# Nanobody edits against a Chloroflexota multi-ubiquitin domain protein

The starting design is a nanobody that sits with its CDR2 and CDR3 against a multi-ubiquitin domain-containing protein from a Chloroflexota bacterium. All structures and outcomes here are computed predictions, not measurements.

Target sequence: MVEQKDTITIVVNARQKVVPVEELTPDGEISFGQVLALASDTPGWLRPGTNIVYTVSFRNAAGRPPDGVLLEGQDVKIQDGTIFNATATDRS

Starting nanobody: QVQLVESGGGLVQPGGSLRLSCVASGFTSDYYSVNWFRQAPGKEREFVAGVYTSNGKIYYADSVKGRFTVSRDDAKNTVYLQMNSLKPEDTGVYYCKRLDDYLLLSLWGQGTQVTVSS

Here is the predicted structure of the unmutated complex.
């Protein structure tokens, strides 16, 4: 473990994030919740609340389809250069 | 205060069974993973089995498929590892590791010893 780099570098809301492979599924997948946690340092980010809706889209994922929308209850396989865009929207 | 505690280890003859528990306290998220690892003396820690609530999948290492089963009791914040048909090569210290998805917070338990010997 200590002799090799086991990370994947992705982009979340235009910021590079280094993801330890240990935090992914055995298939190399990241979850909706993990992406939101990485996105939470976005300026103006809205914290969880009754009326806050989160969306996640991705591009250049390692699986098929390589582009799409990630929903709660789903994972997506990532690679170096996978791009996520996440939003927090007040619907009230 | 968040904690993970493993229990259920012991000494058992080949072919026997043990049930390990990984009890979490202080965690409040429904979205997490728990992975079991084991480490024999002089060897690297290796993956055994894991459950991911984010996708509903359970994963097993090839060496334990068909013999080990992971299950959850959410009311008790506990993940179990049922180990059947135990072999001497299953001997080691078993650890659970929990990651809360929304916090990106992971913790290791202290480990529980499993010894399979005649």
């Amino acid at each position: 473990m200590v002799e090799q780099k086991d990370t994947i570098t992705i982009v979340v809301n235009a910021r590079q994030k280094v993801v330890p492979v240990e935090e992914l599924t055995p298939d190399g997948e990241i979850s909706f919740g993990q992406v939101l946690a990485l996105a939470s340092d976005t300026p103006g980010w809205l914290r969880p609340g009754t009326n806050i809706v989160y969306t996640v889209s991705f591009r250049n994922a390692a699986g098929r389809p390589p582009d799409g929308v990630l929903l709660e209850g789903q994972d997506v396989k990532i690679q170096d250069g996978t791009i996520f865009n996440a939003t927090a929207t007040d619907r009230s | 205060q968040v904690q993970l505690v493993e229990s259920g280890g012991g000494l058992v003859q080949p072919g026997g069974s043990l049930r390990l528990s990984c009890v979490a306290s202080g965690f409040t998220s429904d979205y997490y993973s728990v992975n079991w690892f084991r480490q024999a003396p002089g060897k690297e820690r290796e993956f055994v089995a894991g459950v991911y609530t984010s996708n509903g999948k359970i994963y097993y290492a090839d060496s334990v498929k068909g013999r080990f089963t992971v299950s959850r009791d959410d009311a008790k914040n506990t993940v179990y590892l049922q180990m059947n048909s135990l072999k001497p090569e299953d001997t080691g210290v078993y650890y659970c590791k929990r990651l809360d998805d929304y916090l990106l917070l992971s913790l290791w338990g202290q480990g529980t010893q499993v010894t399979v010997s005649s």

Numbering is sequential along each chain and follows no antibody scheme. The binder's CDR3 lies along the target helix containing G33 and A37 and also reaches the acidic E22 and E23. CDR2 covers the target's T25–P26 loop and hydrogen-bonds to D75, while CDR1 touches E72. Each step edits the parent, the best design so far, and is compared with it.

## 1. D101→L/L104→S

Introduced into CDR3, D101→L/L104→S is a large predicted setback for binding. Leucine at 101 keeps contact with target Q34 but cannot make the aspartate's hydrogen bond to S31. The small, polar S104 gives up leucine's packing against target Q34, A37 and L38. Either loss could contribute.

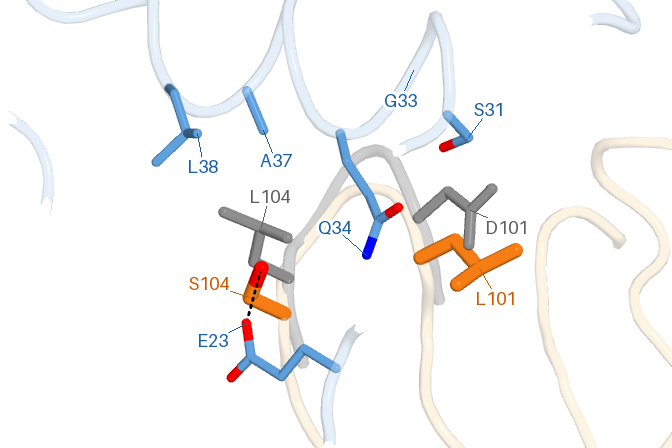
D101→L/L104→S near target S31, Q34 and A37, with old side chains in gray, new ones in orange and target residues in blue. Throughout, dashed lines are the polar contacts of just the one model drawn; some don't hold up in repeat predictions, and the text doesn't count them.

## 2. Y31→L/L99→I

The predicted verdict on Y31→L/L99→I is strongly destabilizing for binding, and the model cannot place the variant reliably. In the parent, Y31 of CDR1 hydrogen-bonds to target E72, and L99 of CDR3 rests on E23. Leucine lacks the hydroxyl and isoleucine branches nearer the backbone, but their effects cannot be separated.

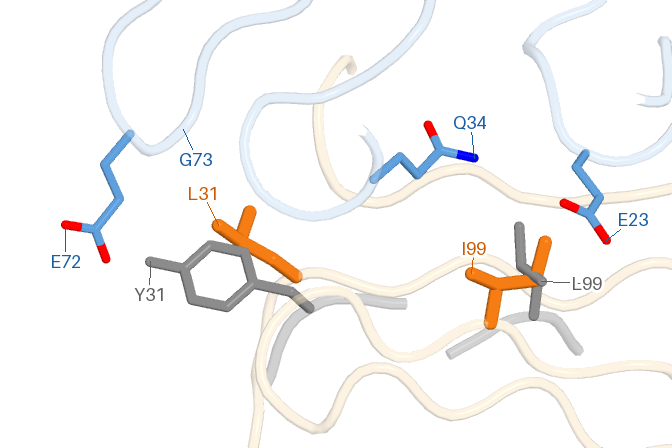
Y31→L/L99→I with target E23, Q34, E72 and G73.

## 3. L99→Y/Y102→I

In the presence of L99→Y/Y102→I, modelled binding appears greatly diminished, with no dependable pose. Tyrosine may crowd the place where L99 meets target E23. Isoleucine removes a CDR3 ring that packs against target G33 and L36, along with its hydrogen bond to E72.

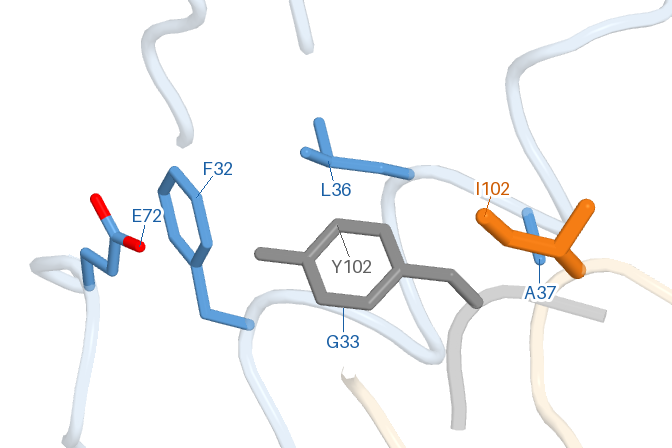
Y102→I beside target G33, L36 and E72.

## 4. Y52→E/Y59→L

With Y52→E/Y59→L, predicted binding comes out far weaker than the parent's, and the placement is uncertain. Both CDR2 tyrosines lie against target T25 and P26. Aromatic rings stack well on proline, so losing them plausibly hurts, as may adding negative charge near an acidic surface.

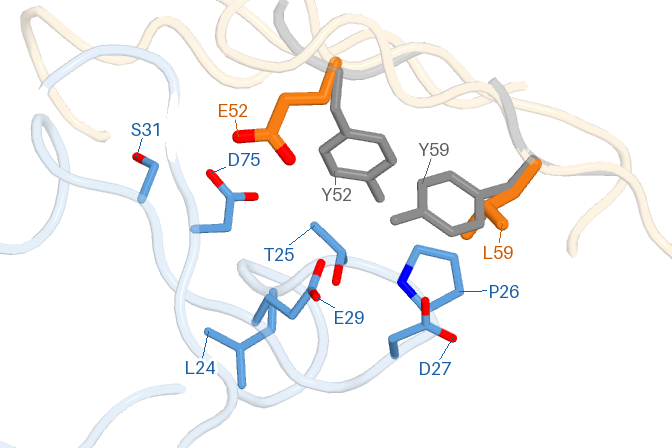
Y52→E/Y59→L, laid onto the parent's pose, near target T25, P26 and E29.

## 5. Y52→W/L104→P

Introduced together, Y52→W/L104→P are a predicted improvement for binding, and the variant becomes the parent. Where tyrosine covered target T25 and P26, the broader tryptophan spans E23, L24, T25 and Q34. P104 only grazes target A37 and S40, giving up the leucine's packing.

Elsewhere, binder F37 meets target E22 and K97 forms a salt bridge with E23, while S54 loses its hydrogen bonds to Q74 and D75. The grip seems to move toward the glutamates, though neither edit can be credited alone.

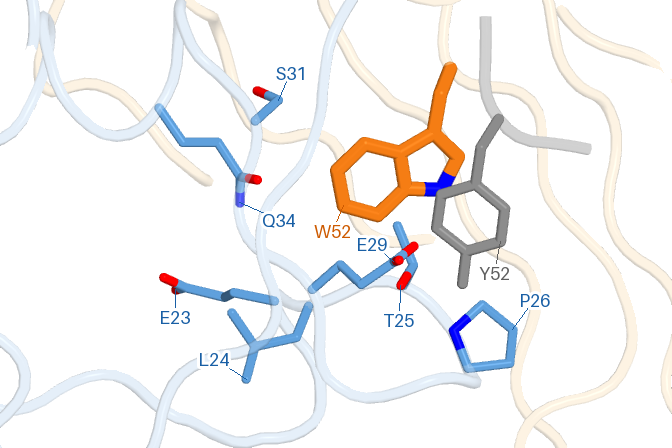
Y52→W among target E23, L24, T25, P26 and Q34.

## 6. Y59→Q/D100→Y

For Y59→Q/D100→Y, the computed verdict is strongly destabilizing, and no trustworthy complex emerges. Glutamine replaces the flat ring over target T25 and P26 with a flexible polar chain. Tyrosine adds bulk in CDR3, where D100 only brushes target A37. Either could be responsible.

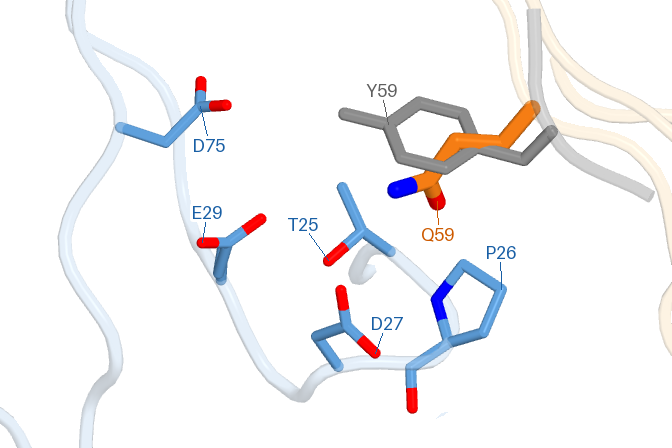
Y59→Q near target T25, P26 and D27.

## 7. D100→E

In the presence of D100→E, predicted binding appears enhanced, and the edit is carried forward. Glutamate keeps the charge and adds a methylene, yet like aspartate it scarcely reaches target A37. The contacts do not explain the gain.

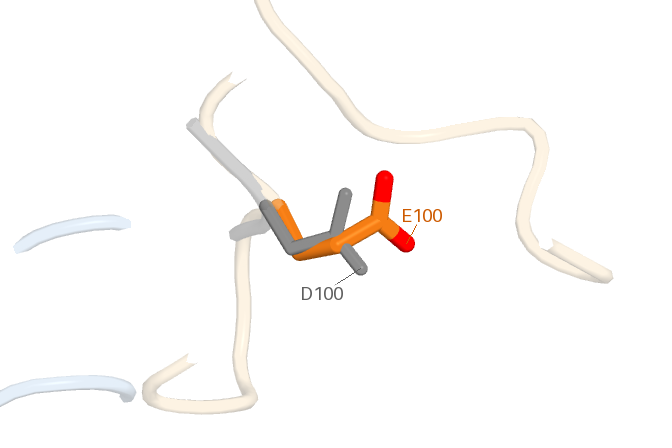
D100→E, with no target residue close enough to be drawn.

## 8. Y102→S

With Y102→S, modelled binding comes out far weaker than the parent's, and the pose is unresolved. In this parent, Y102 nestles among target F32, G33, L36, P48 and Y54, and hydrogen-bonds to E72 and, backbone to backbone, to G33. Serine keeps a hydroxyl but has neither the reach nor the nonpolar surface. This lone edit suggests that the tyrosine is an anchor.

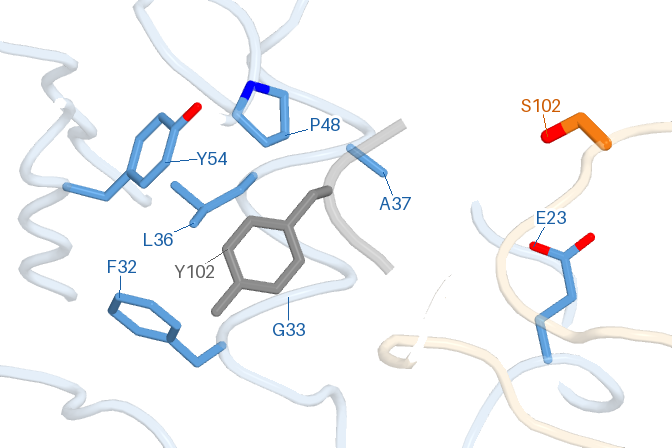
Y102→S, laid onto the parent's pose, among target F32, L36, P48 and Y54.

## 9. L99→I/Y102→I

Introduced into this parent, L99→I/Y102→I is a large predicted setback. I99 still rests on target E23. I102 makes backbone hydrogen bonds to target G33 and A37 and touches L36 and P48, but loses F32, Y54 and the bond to E72. An aliphatic chain seems only a partial substitute for tyrosine, although I99 may share the cost.

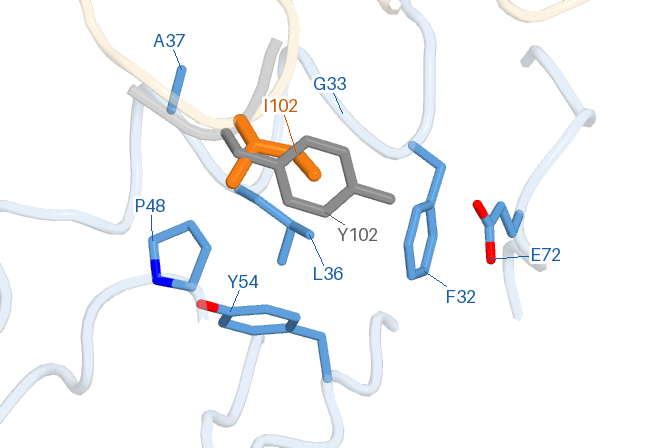
Y102→I with target F32, L36, P48, Y54 and E72.

## 10. Y59→W/D101→R

The verdict on Y59→W/D101→R is a steep fall in predicted binding, without a reliable pose. Tryptophan enlarges the ring over target T25 and P26, while arginine puts a long, positive chain where D101 lies close to target G33. Crowding is plausible at either site.

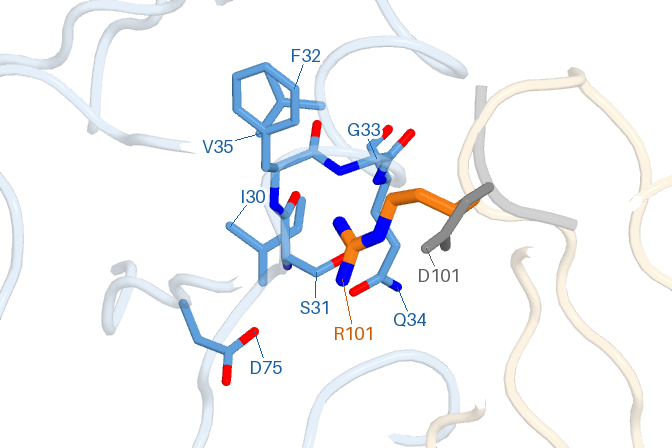
D101→R, laid onto the parent's pose, near target S31, G33 and Q34.

## 11. D101→T

In the presence of D101→T, computed binding appears diminished. Threonine keeps the contact with target G33 and adds Q34, so lost packing does not explain the result. Aspartate's charge or unbranched attachment to the backbone may suit the start of this helix better.

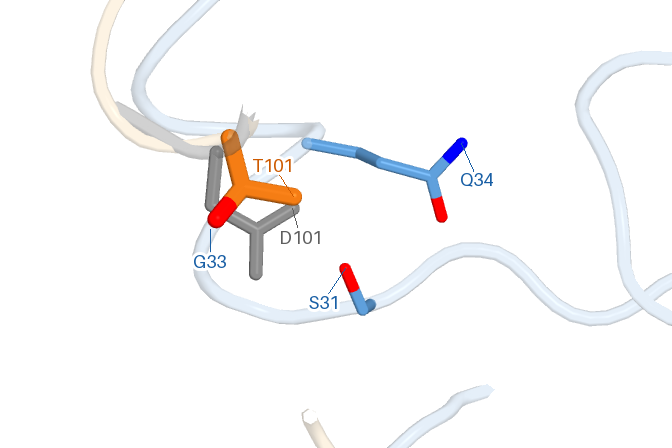
D101→T beside target S31, G33 and Q34.

## 12. Y102→N/S106→P

With Y102→N/S106→P, predicted binding comes out far weaker, and the model settles on no clear arrangement. Asparagine is short and polar for the site lined by target L36, P48 and Y54. Proline may also constrain the end of CDR3, where S106 lightly touches target E23.

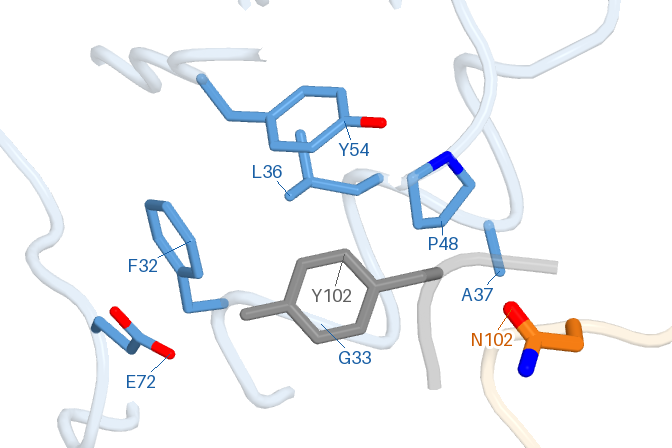
Y102→N, laid onto the parent's pose, near target L36, P48, Y54 and E72.

## 13. K97→S/L99→Q

Introduced into CDR3, K97→S/L99→Q is a severe predicted setback, leaving the pose in doubt. Both original residues pack against target E23, and K97 also pairs with its charge. Serine cannot form that salt bridge, and glutamine makes the neighbouring contact more polar.

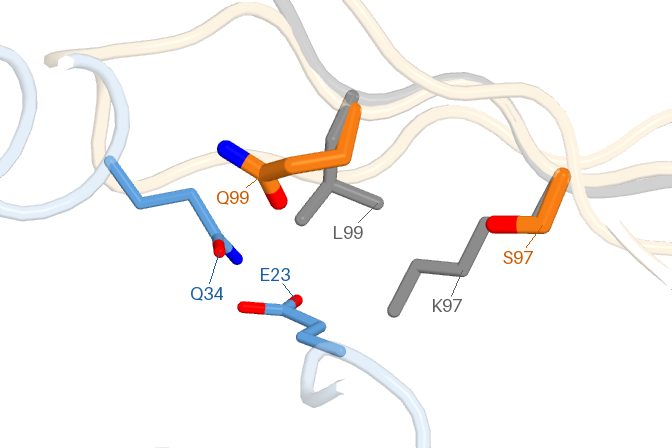
K97→S/L99→Q, laid onto the parent's pose, with target E23 and Q34.

## 14. K97→R/S106→V

The modelled verdict on K97→R/S106→V is destabilizing for binding. Arginine still lies against target E23 but trades the salt bridge for a hydrogen bond to the backbone of E22. V106, like serine, hardly touches E23, and binder W108 loses its contact with E22. Positive charge alone may not suffice at 97, though the valine's role is not isolated.

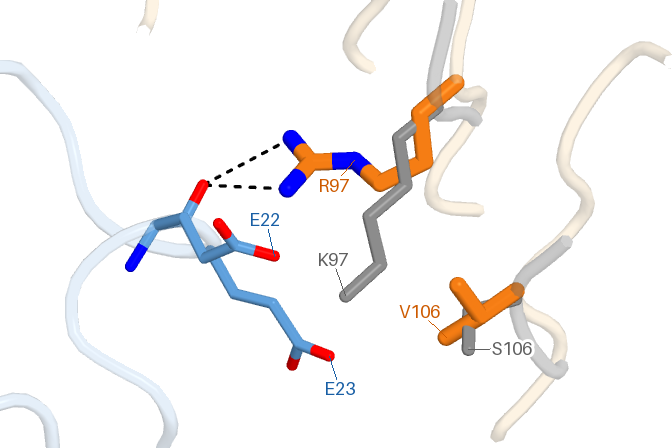
K97→R/S106→V beside target E22 and E23.

## 15. D30→S/Y102→S

In the presence of D30→S/Y102→S, predicted binding appears greatly diminished, and no pose is well supported. D30, in CDR1, has no consistent contact with the target. Y102→S alone gave a similar result in step 8, so vacating the site by target L36 and P48 is explanation enough.

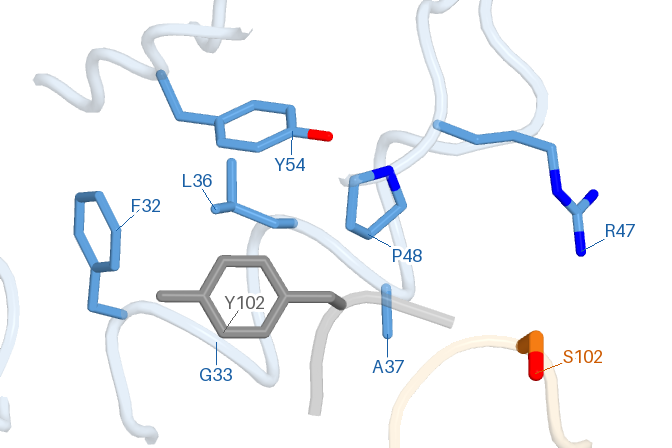
Y102→S, laid onto the parent's pose, with target G33, L36, P48 and Y54.

## 16. W52→R/Y102→Q

With W52→R/Y102→Q, computed binding comes out far weaker than the parent's, and the nanobody shifts. R52 forms a salt bridge with target D75 and Q102 hydrogen-bonds to E72, but the packing of both aromatic residues is gone. Binder K97 and W108 also lose packing against the target's glutamates. The polar contacts apparently cannot replace the buried surface.

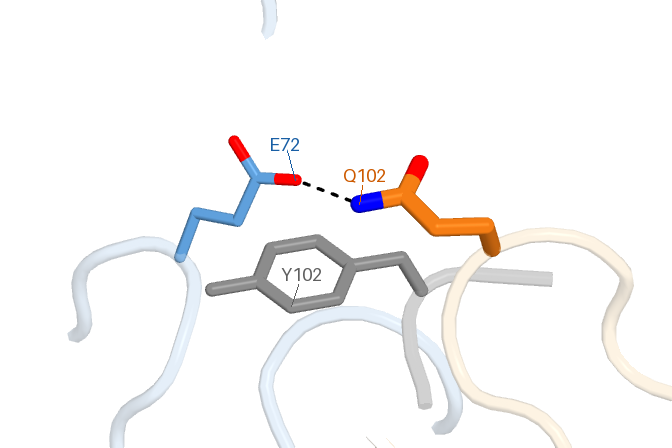
Y102→Q near target E72, with the old binder laid onto the new pose.

## 17. W52→Y/P104→L

Introduced into the parent, W52→Y/P104→L is a predicted setback. It reverses step 5: Y52 returns to target T25 and P26, and L104 to Q34, A37 and L38. Binder F37, R45 and K97 lose contacts at target E22 and E23. This supports the tryptophan and proline as a pair, without separating them.

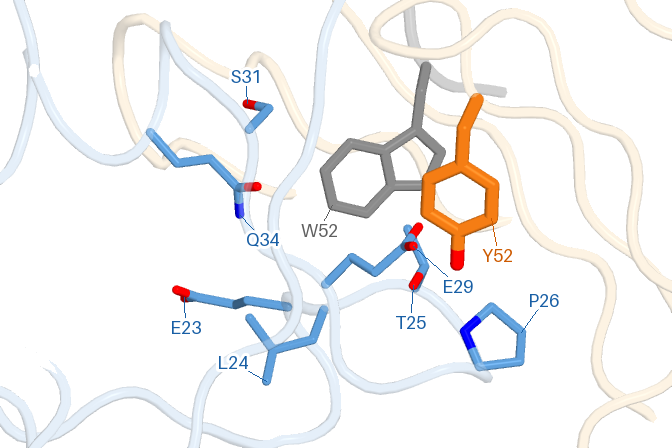
W52→Y near target E23, L24, T25, P26 and Q34.

## 18. L99→T/L103→V

For L99→T/L103→V, the predicted verdict is stabilizing, and both edits pass into the parent. T99 keeps the contact with target E23. V103 skims only target A37, where leucine also brushed R47 and P48.

Binder N35 gains hydrogen bonds to the backbone of target E22 and L24, and K97 now packs against E22, although Y102 loses F32. The smaller side chains may let the surfaces settle closer, but the gain belongs to the pair.

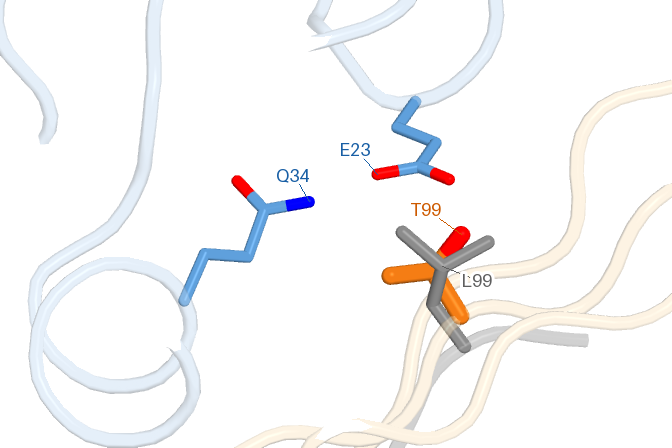
L99→T beside target E23 and Q34.

## 19. Y102→S

In the presence of Y102→S, predicted binding appears greatly diminished, again with no credible pose. Serine cannot cover target L36, P48 and Y54 or readily reach E72 as tyrosine does. The contacts gained in step 18 do not seem to make this anchor dispensable.

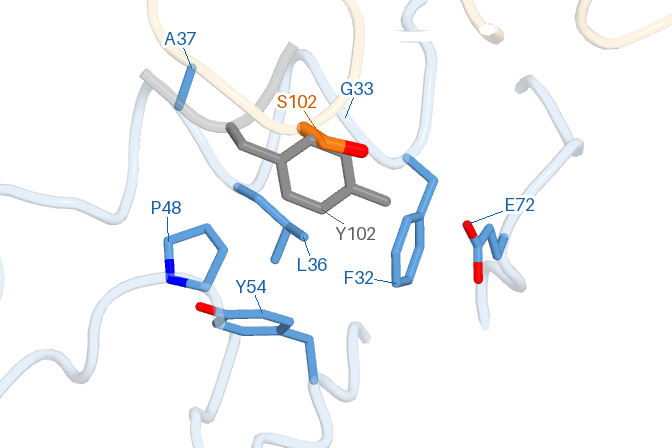
Y102→S among target G33, L36, P48, Y54 and E72.

## The resulting design

The best design is that of step 18, carrying Y52→W/L99→T/D100→E/L103→V/L104→P. It is predicted to bind far better than the start, and its interface is modelled with confidence.

Final nanobody: QVQLVESGGGLVQPGGSLRLSCVASGFTSDYYSVNWFRQAPGKEREFVAGVWTSNGKIYYADSVKGRFTVSRDDAKNTVYLQMNSLKPEDTGVYYCKRTEDYVPLSLWGQGTQVTVSS

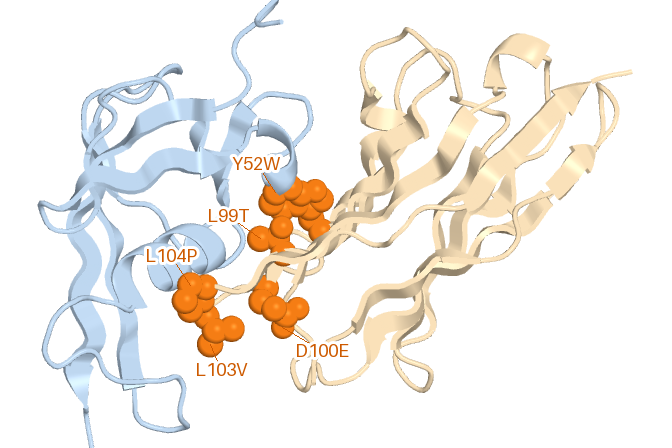
The whole final complex, with the target pale blue, the binder pale orange and side chains that differ from the start as orange spheres.

## What the predictions favor

The clearest preference is for tyrosine at binder position 102, with its ring against target G33, L36, P48 and Y54 and its hydroxyl toward E72. Every variant replacing it fares far worse in prediction, though only serine is tested alone. Next to it, aspartate is preferred to threonine at 101.

Over target E23 to P26, the predictions favor aromatic cover from CDR2: tryptophan at 52, accompanied by proline at 104, and tyrosine at 59. Binder N55 maintains a hydrogen bond to target D75.

At target E22 and E23, the favored arrangement combines charge pairing with close packing. Binder K97 and framework R45 supply salt bridges, N35 and S106 add hydrogen bonds, and framework F37 and W108 lie against E22. The compact pair T99 and V103 is favored over the original leucines, and glutamate over aspartate at 100, for reasons the contacts do not reveal.

The predictions argue against shrinking Y102 and against exchanging aromatic packing for isolated polar contacts. Replacing K97 or Y59 also looks risky, although that evidence comes only from paired edits.